Client: The target is a non-homologous end-joining DNA ligase from Bacteroidota: MKTEDIVQIDRHQLTITNVDKIYFPKDKITKGDVIAYYDMMAPVILPYLKDRPLSLKRNPNGINDKGFYHKDAGENAPKYVKVFPEFSPSSNKTVDYIVCNNKATLIYLANLGCIEMNPWNSTTRSPDKPTYMIIDIDPSPKNTFDQVVSVAQAVQEVLNNAGAIAYPKTSGATGIHVYMPLANKYDYELVREFGRIVATMVNEMLPGMTSIERSLKKRGNKIYVDFLQNSKGQTLASAYSLRPRDGATVSSPLLWKEVKAGLHPSQFTIHNIQKRVKKLGDLFFMVLKEGNNLKTCLKNLGY

The starting minibinder is: MSERRRRRRLVSFGGFWFFSSDNSEELEDRLEFLSLFPVDVLKEYYGDSEDLEGAKTAEEFVRAILRRLRR

The two are predicted to dock like this:
């Protein structure tokens, strides 16, 4: 039987439904628990969503159902939900991308069954100039996480040689994301080319372990060092986003000293991330504030 | 389910979401977590009421919430 609760967030009325519905069967985590997570974590996650078009991964029937991606706000979205109209070549139409700038929107999305929040790398004010470059370290099923760690350390080494400051987070699934802040100074094409250079150098350091090929057939059992995510409209899970996986894992920012053997993304969950933030603060905030100089970084790498 | 209701209703106050619960220690722990953030951040995402807008620190903001919840 459905349950409904009417709540006020700021001056907006929301109807919250089915809070007892199980979303994570093995963990016995409910829709209400997911909503409570985002309510508590709002001051931590909202900066990473602010002014960014979203791709939402929704699992309204729990994580054992495939779920679906959702971008378009639609006619029935509440008025407080900010949108960013943008032509989508794949849809051949203008999509009203949802933008999550406030807690009311965040809770609205969680109430739609959104577990995973996936922002653009650029903001609505600079949609063609990403805030940061991302290297997505994406293993095959046969790779160990210690191998993912080795690749992340190689990425860090290349970026250090470039004179770049970068920040790691778990993907919350199987990999590591490495963010290099750029302060919206460069277009996607230049950012992606720099990412290609970094990924190529990592591949040269670890040729038996890594691939820069997107094709699963061409990768084999190698770890994909993905720079192609640096394209307008491509997304990855936000820092502090839940993932729809057993354990209710969270994409957690890391200290570089934690990127070592024994690290595993399952260590960061809905149950413990708030204690981590209490102890360490938000390790990731500077990705929104800093700006590496790509010209200098290219020169340092011999370009 | 004889003693504790697993199926709790969400309660919203000043932009905070809480399950209805007798566990005041859990509530205080959550509010202490929020006190770690700059008050301007808390006001932007949580507080629109006059009581909450007057807070000048995160601690004042959290205390204002606690006073309202204990009424």
């Amino acid at each position: 039987m459905k349950t409904e609760d009417i709540v006020q967030i700021d001056r907006h009325q929301l109807t919250i439904t089915n809070v007892d519905k199980i979303y994570f069967p093995k963990d016995k985590i409910t829709k209400g628990d997911v909503i409570a997570y985002y309510d508590m974590m709002a001051p931590v996650i909202l900066p990473y969503l602010k002014d960014r078009p979203l791709s939402l991964k929704r699992n309204p029937n729990g994580i054992n159902d495939k779920g679906f991606y959702h971008k378009d706000a639609g006619e029935n979205a509440p008025k407080y939900v900010k949108v960013f109209p943008e032509f989508s070549p794949s849809s051949n139409k203008t999509v009203d991308y949802i933008v999550c700038n406030n807690k009311a929107t965040l809770i609205y999305l969680a109430n739609l069954g959104c577990i995973e929040m996936n922002p653009w790398n650029s903001t609505t004010r600079s949609p063609d100039k990403p805030t940061y470059m991302i290297i997505d370290i994406d293993p095959s099923p046969k790779n160990t996480f210690d191998q993912v760690v080795s690749v992340a350390q190689a990425v860090q080494e290349v970026l250090n040689n470039a004179g770049a400051i970068a920040y790691p987070k778990t993907s919350g699934a199987t990999g590591i994301h490495v963010y290099m802040p750029l302060a919206n100074k460069y277009d996607y094409e230049l950012v992606r080319e720099f990412g290609r250079i970094v990924a190529t150098m990592v591949n040269e350091m670890l040729p038996g372990m890594t691939s820069i090929e997107r094709s699963l057939k061409k990768r084999g059992n190698k770890i994909y060092v993905d720079f192609l995510q640096n394209s307008k409209g491509q997304t990855l899970a936000s820092a502090y986003s839940l993932r729809p996986r057993d354990g209710a894992t969270v994409s957690s920012p890391l200290l570089w000293k934690e990127v070592k053997a024994g690290l595993h993304p399952s260590q960061f969950t809905i149950h413990n991330i708030q204690k981590r933030v209490k102890k360490l603060g938000d390790l990731f905030f500077m990705v929104l504030k800093e700006g590496n100089n790509l010209k200098t970084c290219l020169k340092n790498l011999g370009y | 389910m004889s003693e504790r209701r697993r199926r709790r209703r969400l309660v919203s106050f000043g932009g905070f979401w809480f399950f209805s619960s007798d566990n005041s220690e859990e509530l205080e722990d959550r509010l202490e977590f929020l006190s770690l953030f700059p008050v301007d951040v808390l006001k932007e995402y949580y507080g629109d009421s006059e009581d909450l807008e007057g807070a000048k620190t995160a601690e004042e903001f959290v205390r204002a919430i606690l006073r309202r919840l204990r009424r």

Consultant: Every structure and binding outcome here is a computer prediction, not a measurement.

Client: Would the F16L/W17Y/F37E design be preferred over the starting binder for engaging the target?

Consultant: No, the parent is predicted to bind better. Its W17 lies against target V7, I9, I16, I35 and I107, and its F37 against target P43 and V44. The variant has no reliable pose, so lost hydrophobic contact is only a possible explanation.

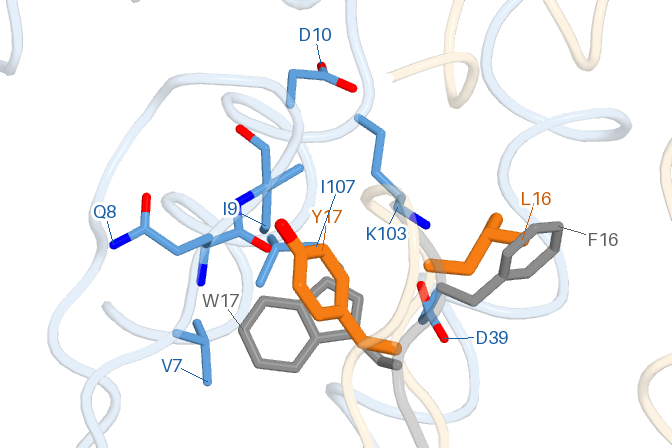
W17Y and F16L overlaid on the parent's pose near target V7, I9 and K103, with old side chains gray, new ones orange and target residues blue. In every panel, a dashed line is a polar contact in that particular model; the text follows the consensus of the predictions, so the two can differ.

Client: Will the target be bound less tightly after R5G/W17L?

Consultant: No, far more tightly, by prediction, and this becomes the parent. Binder L17, on the second strand, keeps target V7, I9 and I107 and adds a backbone hydrogen bond to D39. Position 5 makes no steady contact, but nearby R7 and R8 gain salt bridges to target D5 and D20. Either mutation could be responsible.

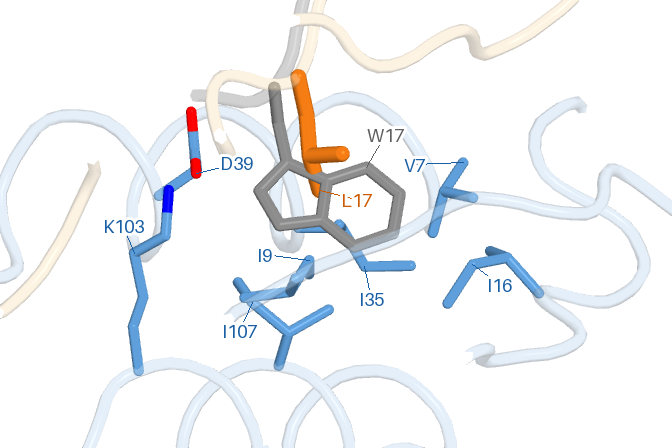
W17L beside target V7, I9, D39 and I107.

Client: Would R7Q/F33M/L34D make a stronger or a weaker candidate for binding?

Consultant: Much weaker, the predictions suggest, with no dependable pose. The mutations remove the charge that pairs with target D5, replace the ring against target M40, M41 and V277, and put an acid near target P43. Any of these might hurt.

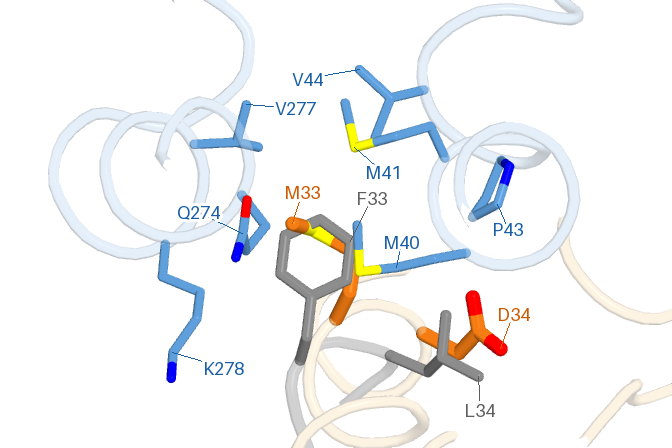
F33M and L34D near target M40, M41, P43 and V277.

Client: Would L10F/F19R/R30S/L34I be preferred over the parent?

Consultant: No, the parent is expected to bind far better. Binder F10 reaches target G32, I35 and A36, and R19 pairs with target D33, while positions 30 and 34 change little. However, binder R8 loses target D20 and T30, perhaps because the altered strands displace its loop.

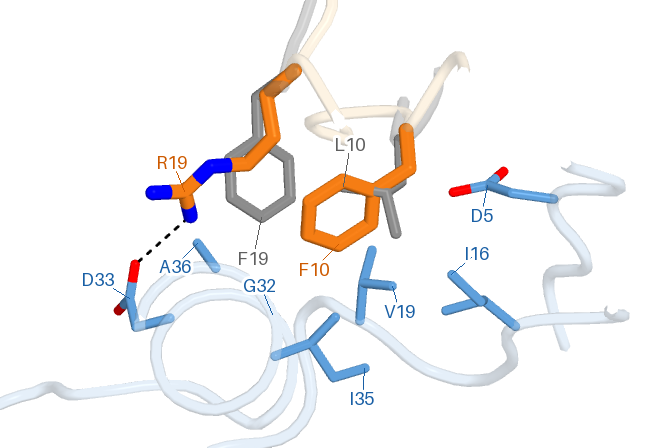
L10F and F19R beside target I16, G32, D33 and I35.

Client: Will the target be bound less tightly after L17F/L36I?

Consultant: Yes, less tightly, as modelled. Binder F17 adds target I35 and binder I36 adds target V277, but the binder's R7 lets go of target T3, E4 and D5. The extra packing apparently fails to cover that loss.

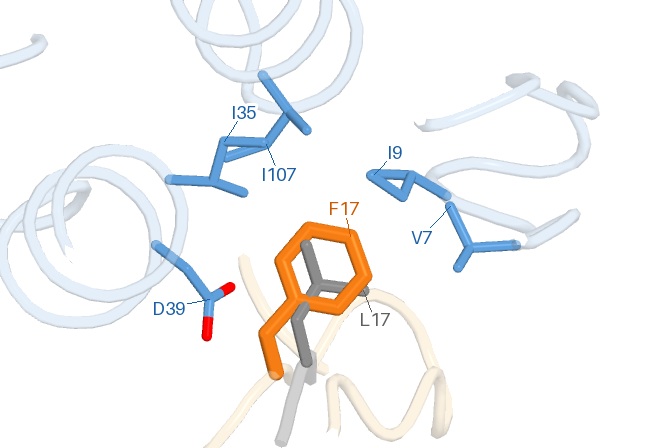
L17F among target V7, I9, I35 and I107.

Client: Would M1V/F33V be a stronger or a weaker candidate?

Consultant: Weaker, it seems from the prediction. On the binder's first helix, F33 spans target M40, M41, V44, Q274 and V277, whereas valine reaches only V277, probably leaving the patch underfilled. Binder V1 merely grazes target I22.

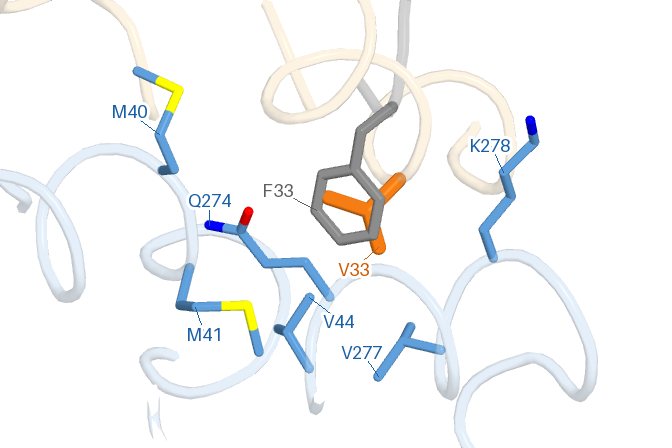
F33V facing target M40, M41, Q274 and V277.

Client: Would F16V/E32D/G47A be preferred for engaging the target?

Consultant: Yes, it is predicted to bind better and becomes the parent. Binder D32 forms a salt bridge with target K278 that the longer E32 lacks. Binder V16 only brushes the target, and A47 makes no steady contact. The bridge is a plausible contributor, though nothing isolates it.

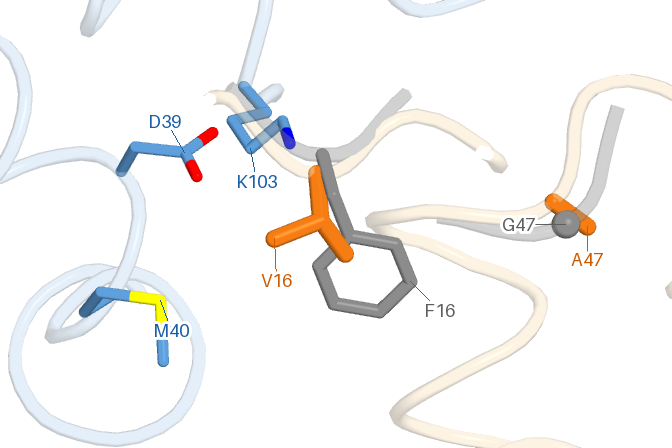
F16V and G47A with target D39, M40 and K103.

Client: Will binding be less tight after G15Q/Y46I?

Consultant: Yes, the computed binding is far weaker. Binder Q15 keeps the backbone hydrogen bond to target K103 and adds contact with D10. On the binder's second helix, I46 still meets target P43 and K103 but lacks tyrosine's hydrogen bond to the target D39 backbone, which may be the costly part.

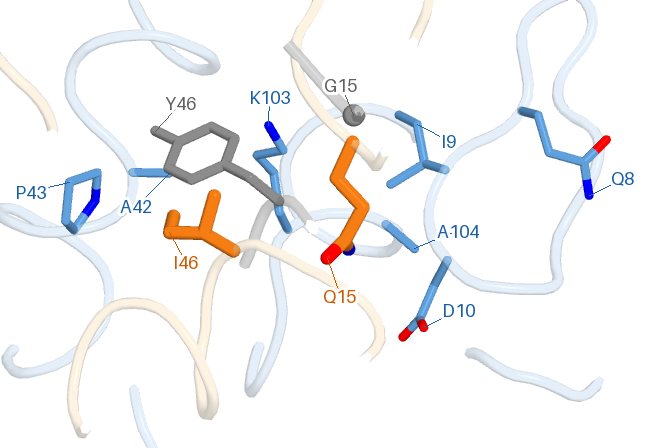
Y46I and G15Q near target D10, P43 and K103.

Client: Is R8V/L10Y/F19Y/E44M a stronger or a weaker candidate?

Consultant: Far weaker, by prediction. Both tyrosines hydrogen-bond to the target G32 backbone, and position 44 has little contact to lose. But valine cannot replace binder R8's salt bridges to target D20 and D33, and binder R7 loses its bridge too. Those charge pairs probably outweigh the new bonds.

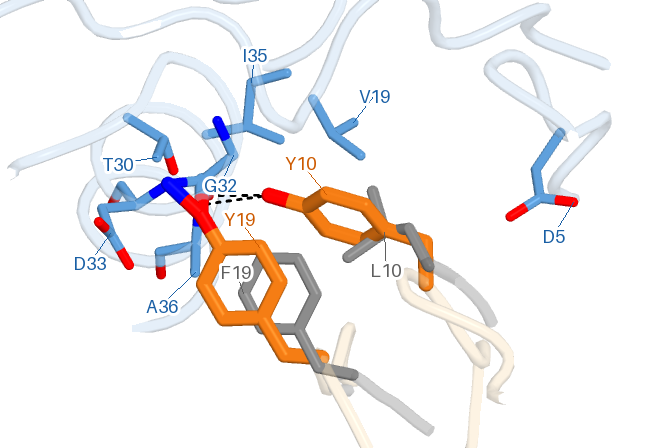
L10Y and F19Y beside target V19, G32 and D33.

Client: Would F13V/A64I be preferred over the parent?

Consultant: Yes, its modelled binding is better, so both mutations carry forward. Neither binder position, 13 on the first strand or 64 on the fourth helix, steadily touches the target before or after. The contacts don't explain this gain.

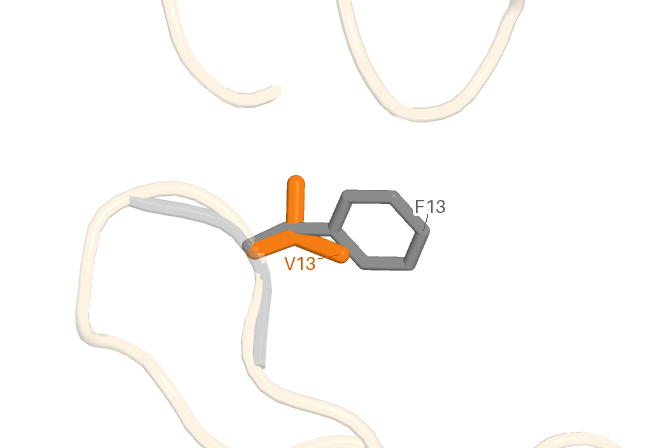
F13V, with no target residue close enough to draw.

Client: Will the target be held less tightly after L10K/F19L/F33H?

Consultant: Yes, much less tightly, the prediction says. Binder K10 abandons target I16 and V19, nonpolar residues ill suited to a charge, and binder L19 moves onto them. Binder H33 hydrogen-bonds to the target M40 backbone but gives up M41 and V277. The binder's R7 also detaches.

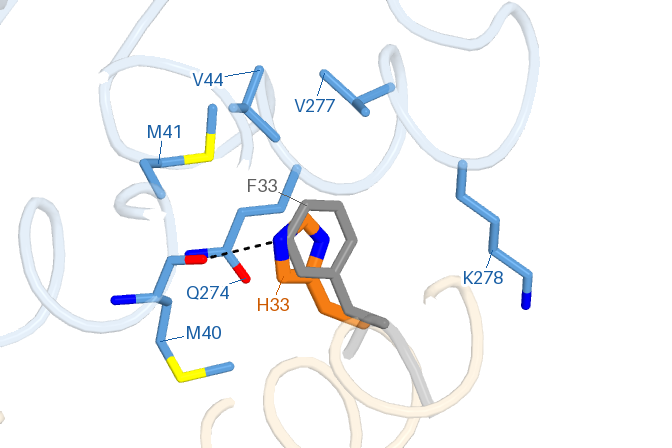
F33H near target M40, M41, Q274 and V277.

Client: Would L27I/R30L/V41T/A58S be a stronger or a weaker candidate?

Consultant: Stronger, as computed, and it becomes the parent. Binder L30 rests on target M40 as arginine does, and may suit that nonpolar side chain better. Binder T41 keeps target P43, while positions 27 and 58 make no steady contact. Binder L10 gains target I35 and a backbone hydrogen bond to D5. The bridge to target K278 disappears, so it seems dispensable.

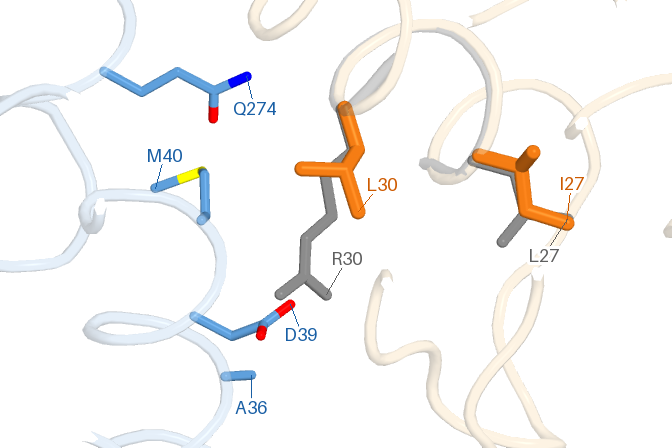
R30L and L27I with target A36, D39 and M40.

Client: Would F19L/D29E be preferred for engaging the target?

Consultant: No; neither is predicted to bind better, so the parent stays. Binder L19 keeps target G32 and D33 but loses A36, and binder E29 loses the backbone hydrogen bond to target Q274. Gains elsewhere, including the restored bridge to target K278, may compensate.

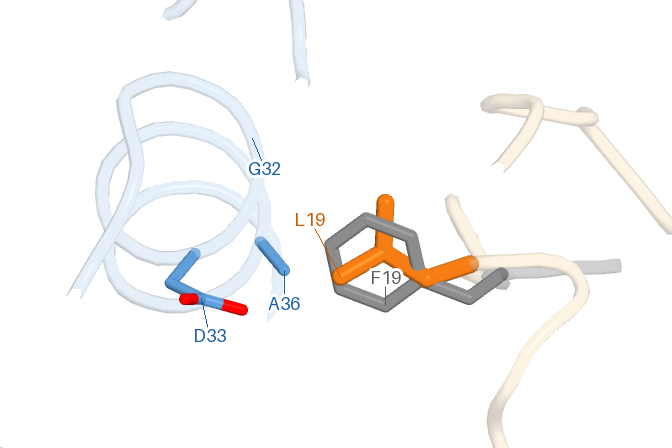
F19L beside target G32, D33 and A36.

Client: Will the target be bound less tightly after R8M/L10Q?

Consultant: Yes, far less tightly, as modelled. Neither new residue holds a steady contact, and binder R7 comes away too. Methionine has no charge for target D20 and D33, and glutamine is probably too polar for target I16, V19 and I35.

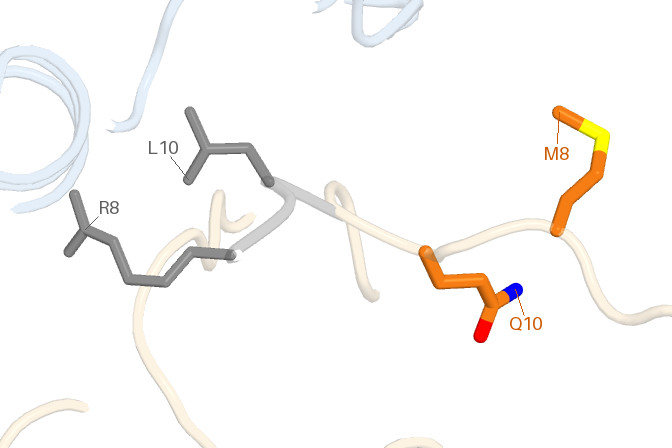
L10Q and R8M, with the parent overlaid on the new pose and no target residue close enough to draw.

Client: Would R8H/R9Y/F19Y make a stronger or a weaker candidate?

Consultant: Much weaker, by prediction, and the pose shifts. Binder Y9 finds target A36, but H8 and Y19 make no lasting contact, and R7 loses its partners. Histidine, shorter and mostly neutral, is likely a poor substitute for arginine between two target acids.

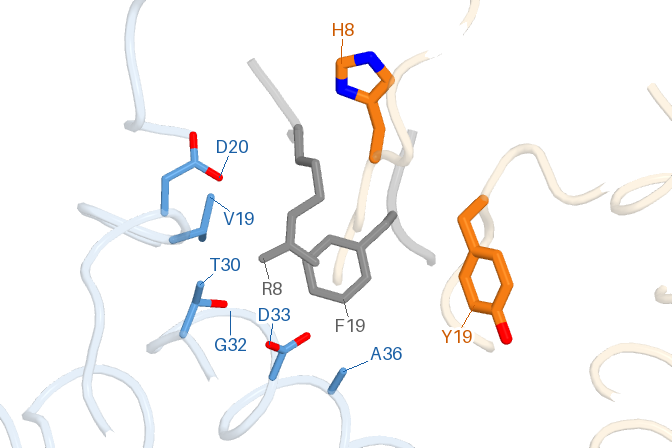
R8H and F19Y with target D20, T30, D33 and A36.

Client: Would R7K/L36D/F37E/D48F be preferred over the parent?

Consultant: No, the parent is expected to bind far better. The variant cannot be placed reliably. Acids replace the binder's L36 and F37, which lie against target K278, P43 and V44, and lysine may not reproduce R7's hydrogen bonding. Binder D48 only skims target R11. The cause remains unresolved.

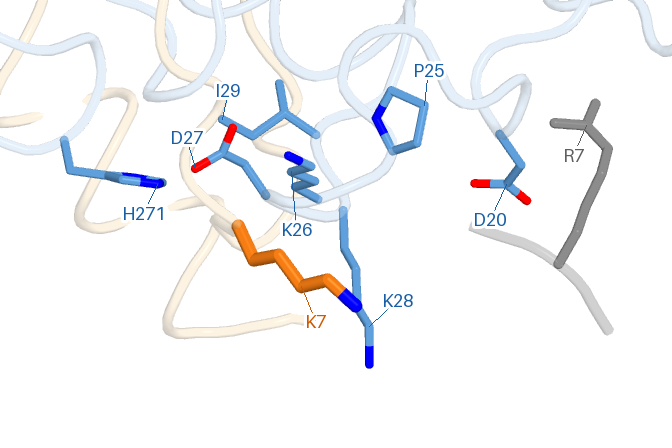
R7K overlaid on the parent's pose, with target D20, K26, D27 and K28.

Client: Will binding be less tight after R7T/R8H/D29Q?

Consultant: Yes, it is predicted to loosen. Binder T7 loses target T3, E4 and D5; binder H8 touches target D20 without a salt bridge; and binder Q29 loses target Q274. This again suggests that the acidic surface favors arginines.

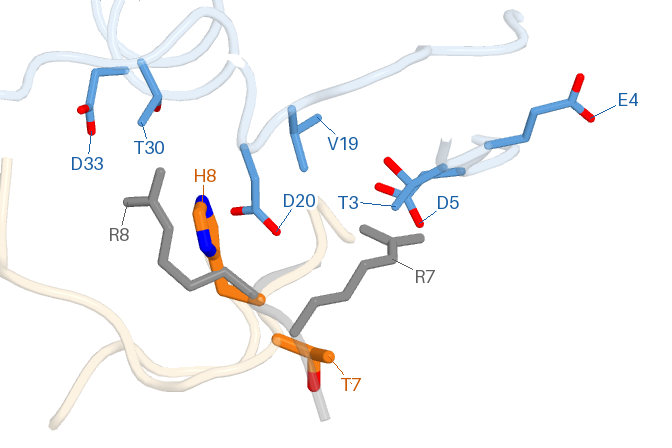
R8H and R7T near target E4, D5, D20 and D33.

Client: Which design comes out best overall?

Consultant: The one carrying R5G/W17L, F16V/E32D/G47A, F13V/A64I and L27I/R30L/V41T/A58S. It has a confidently modelled interface and is predicted to bind far better than the start: MSERGRRRRLVSVGGVLFFSSDNSEEIEDLLDFLSLFPVDTLKEYYADSEDLEGAKTSEEFVRIILRRLRR

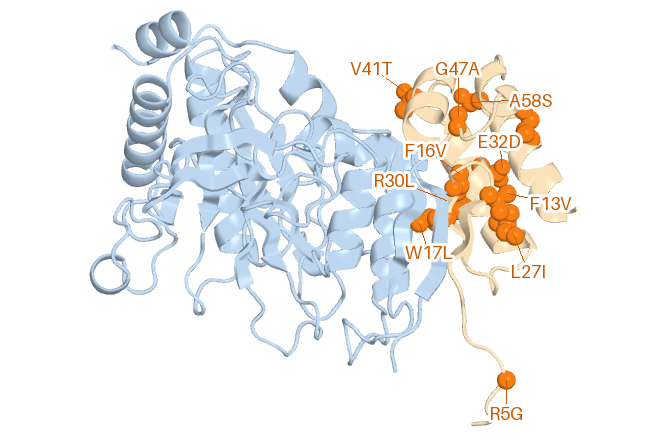
The whole final complex, with the target pale blue, the binder pale orange and side chains that differ from the start as orange spheres.

Client: What does this target want from a binder?

Consultant: The predictions favor arginines at binder positions 7 and 8, facing target D5, D20 and D33. On the strands, they favor leucine at 10 for target I16, V19 and I35, leucine at 17 for target V7, I9 and I107, and phenylalanine, or perhaps leucine, at 19. Further along, binder L30, F33 and F37 cover the nonpolar stretch from target M40 to V44, while binder Y46 hydrogen-bonds to the target backbone.

Designs fare worse when they replace either arginine, put polar or aromatic residues at 10, shrink F33 or Y46, or make 37 acidic. Because mutations come in groups, each preference is an inference. The recurring warning is that added packing is not favored when the arginine loop loses its hold.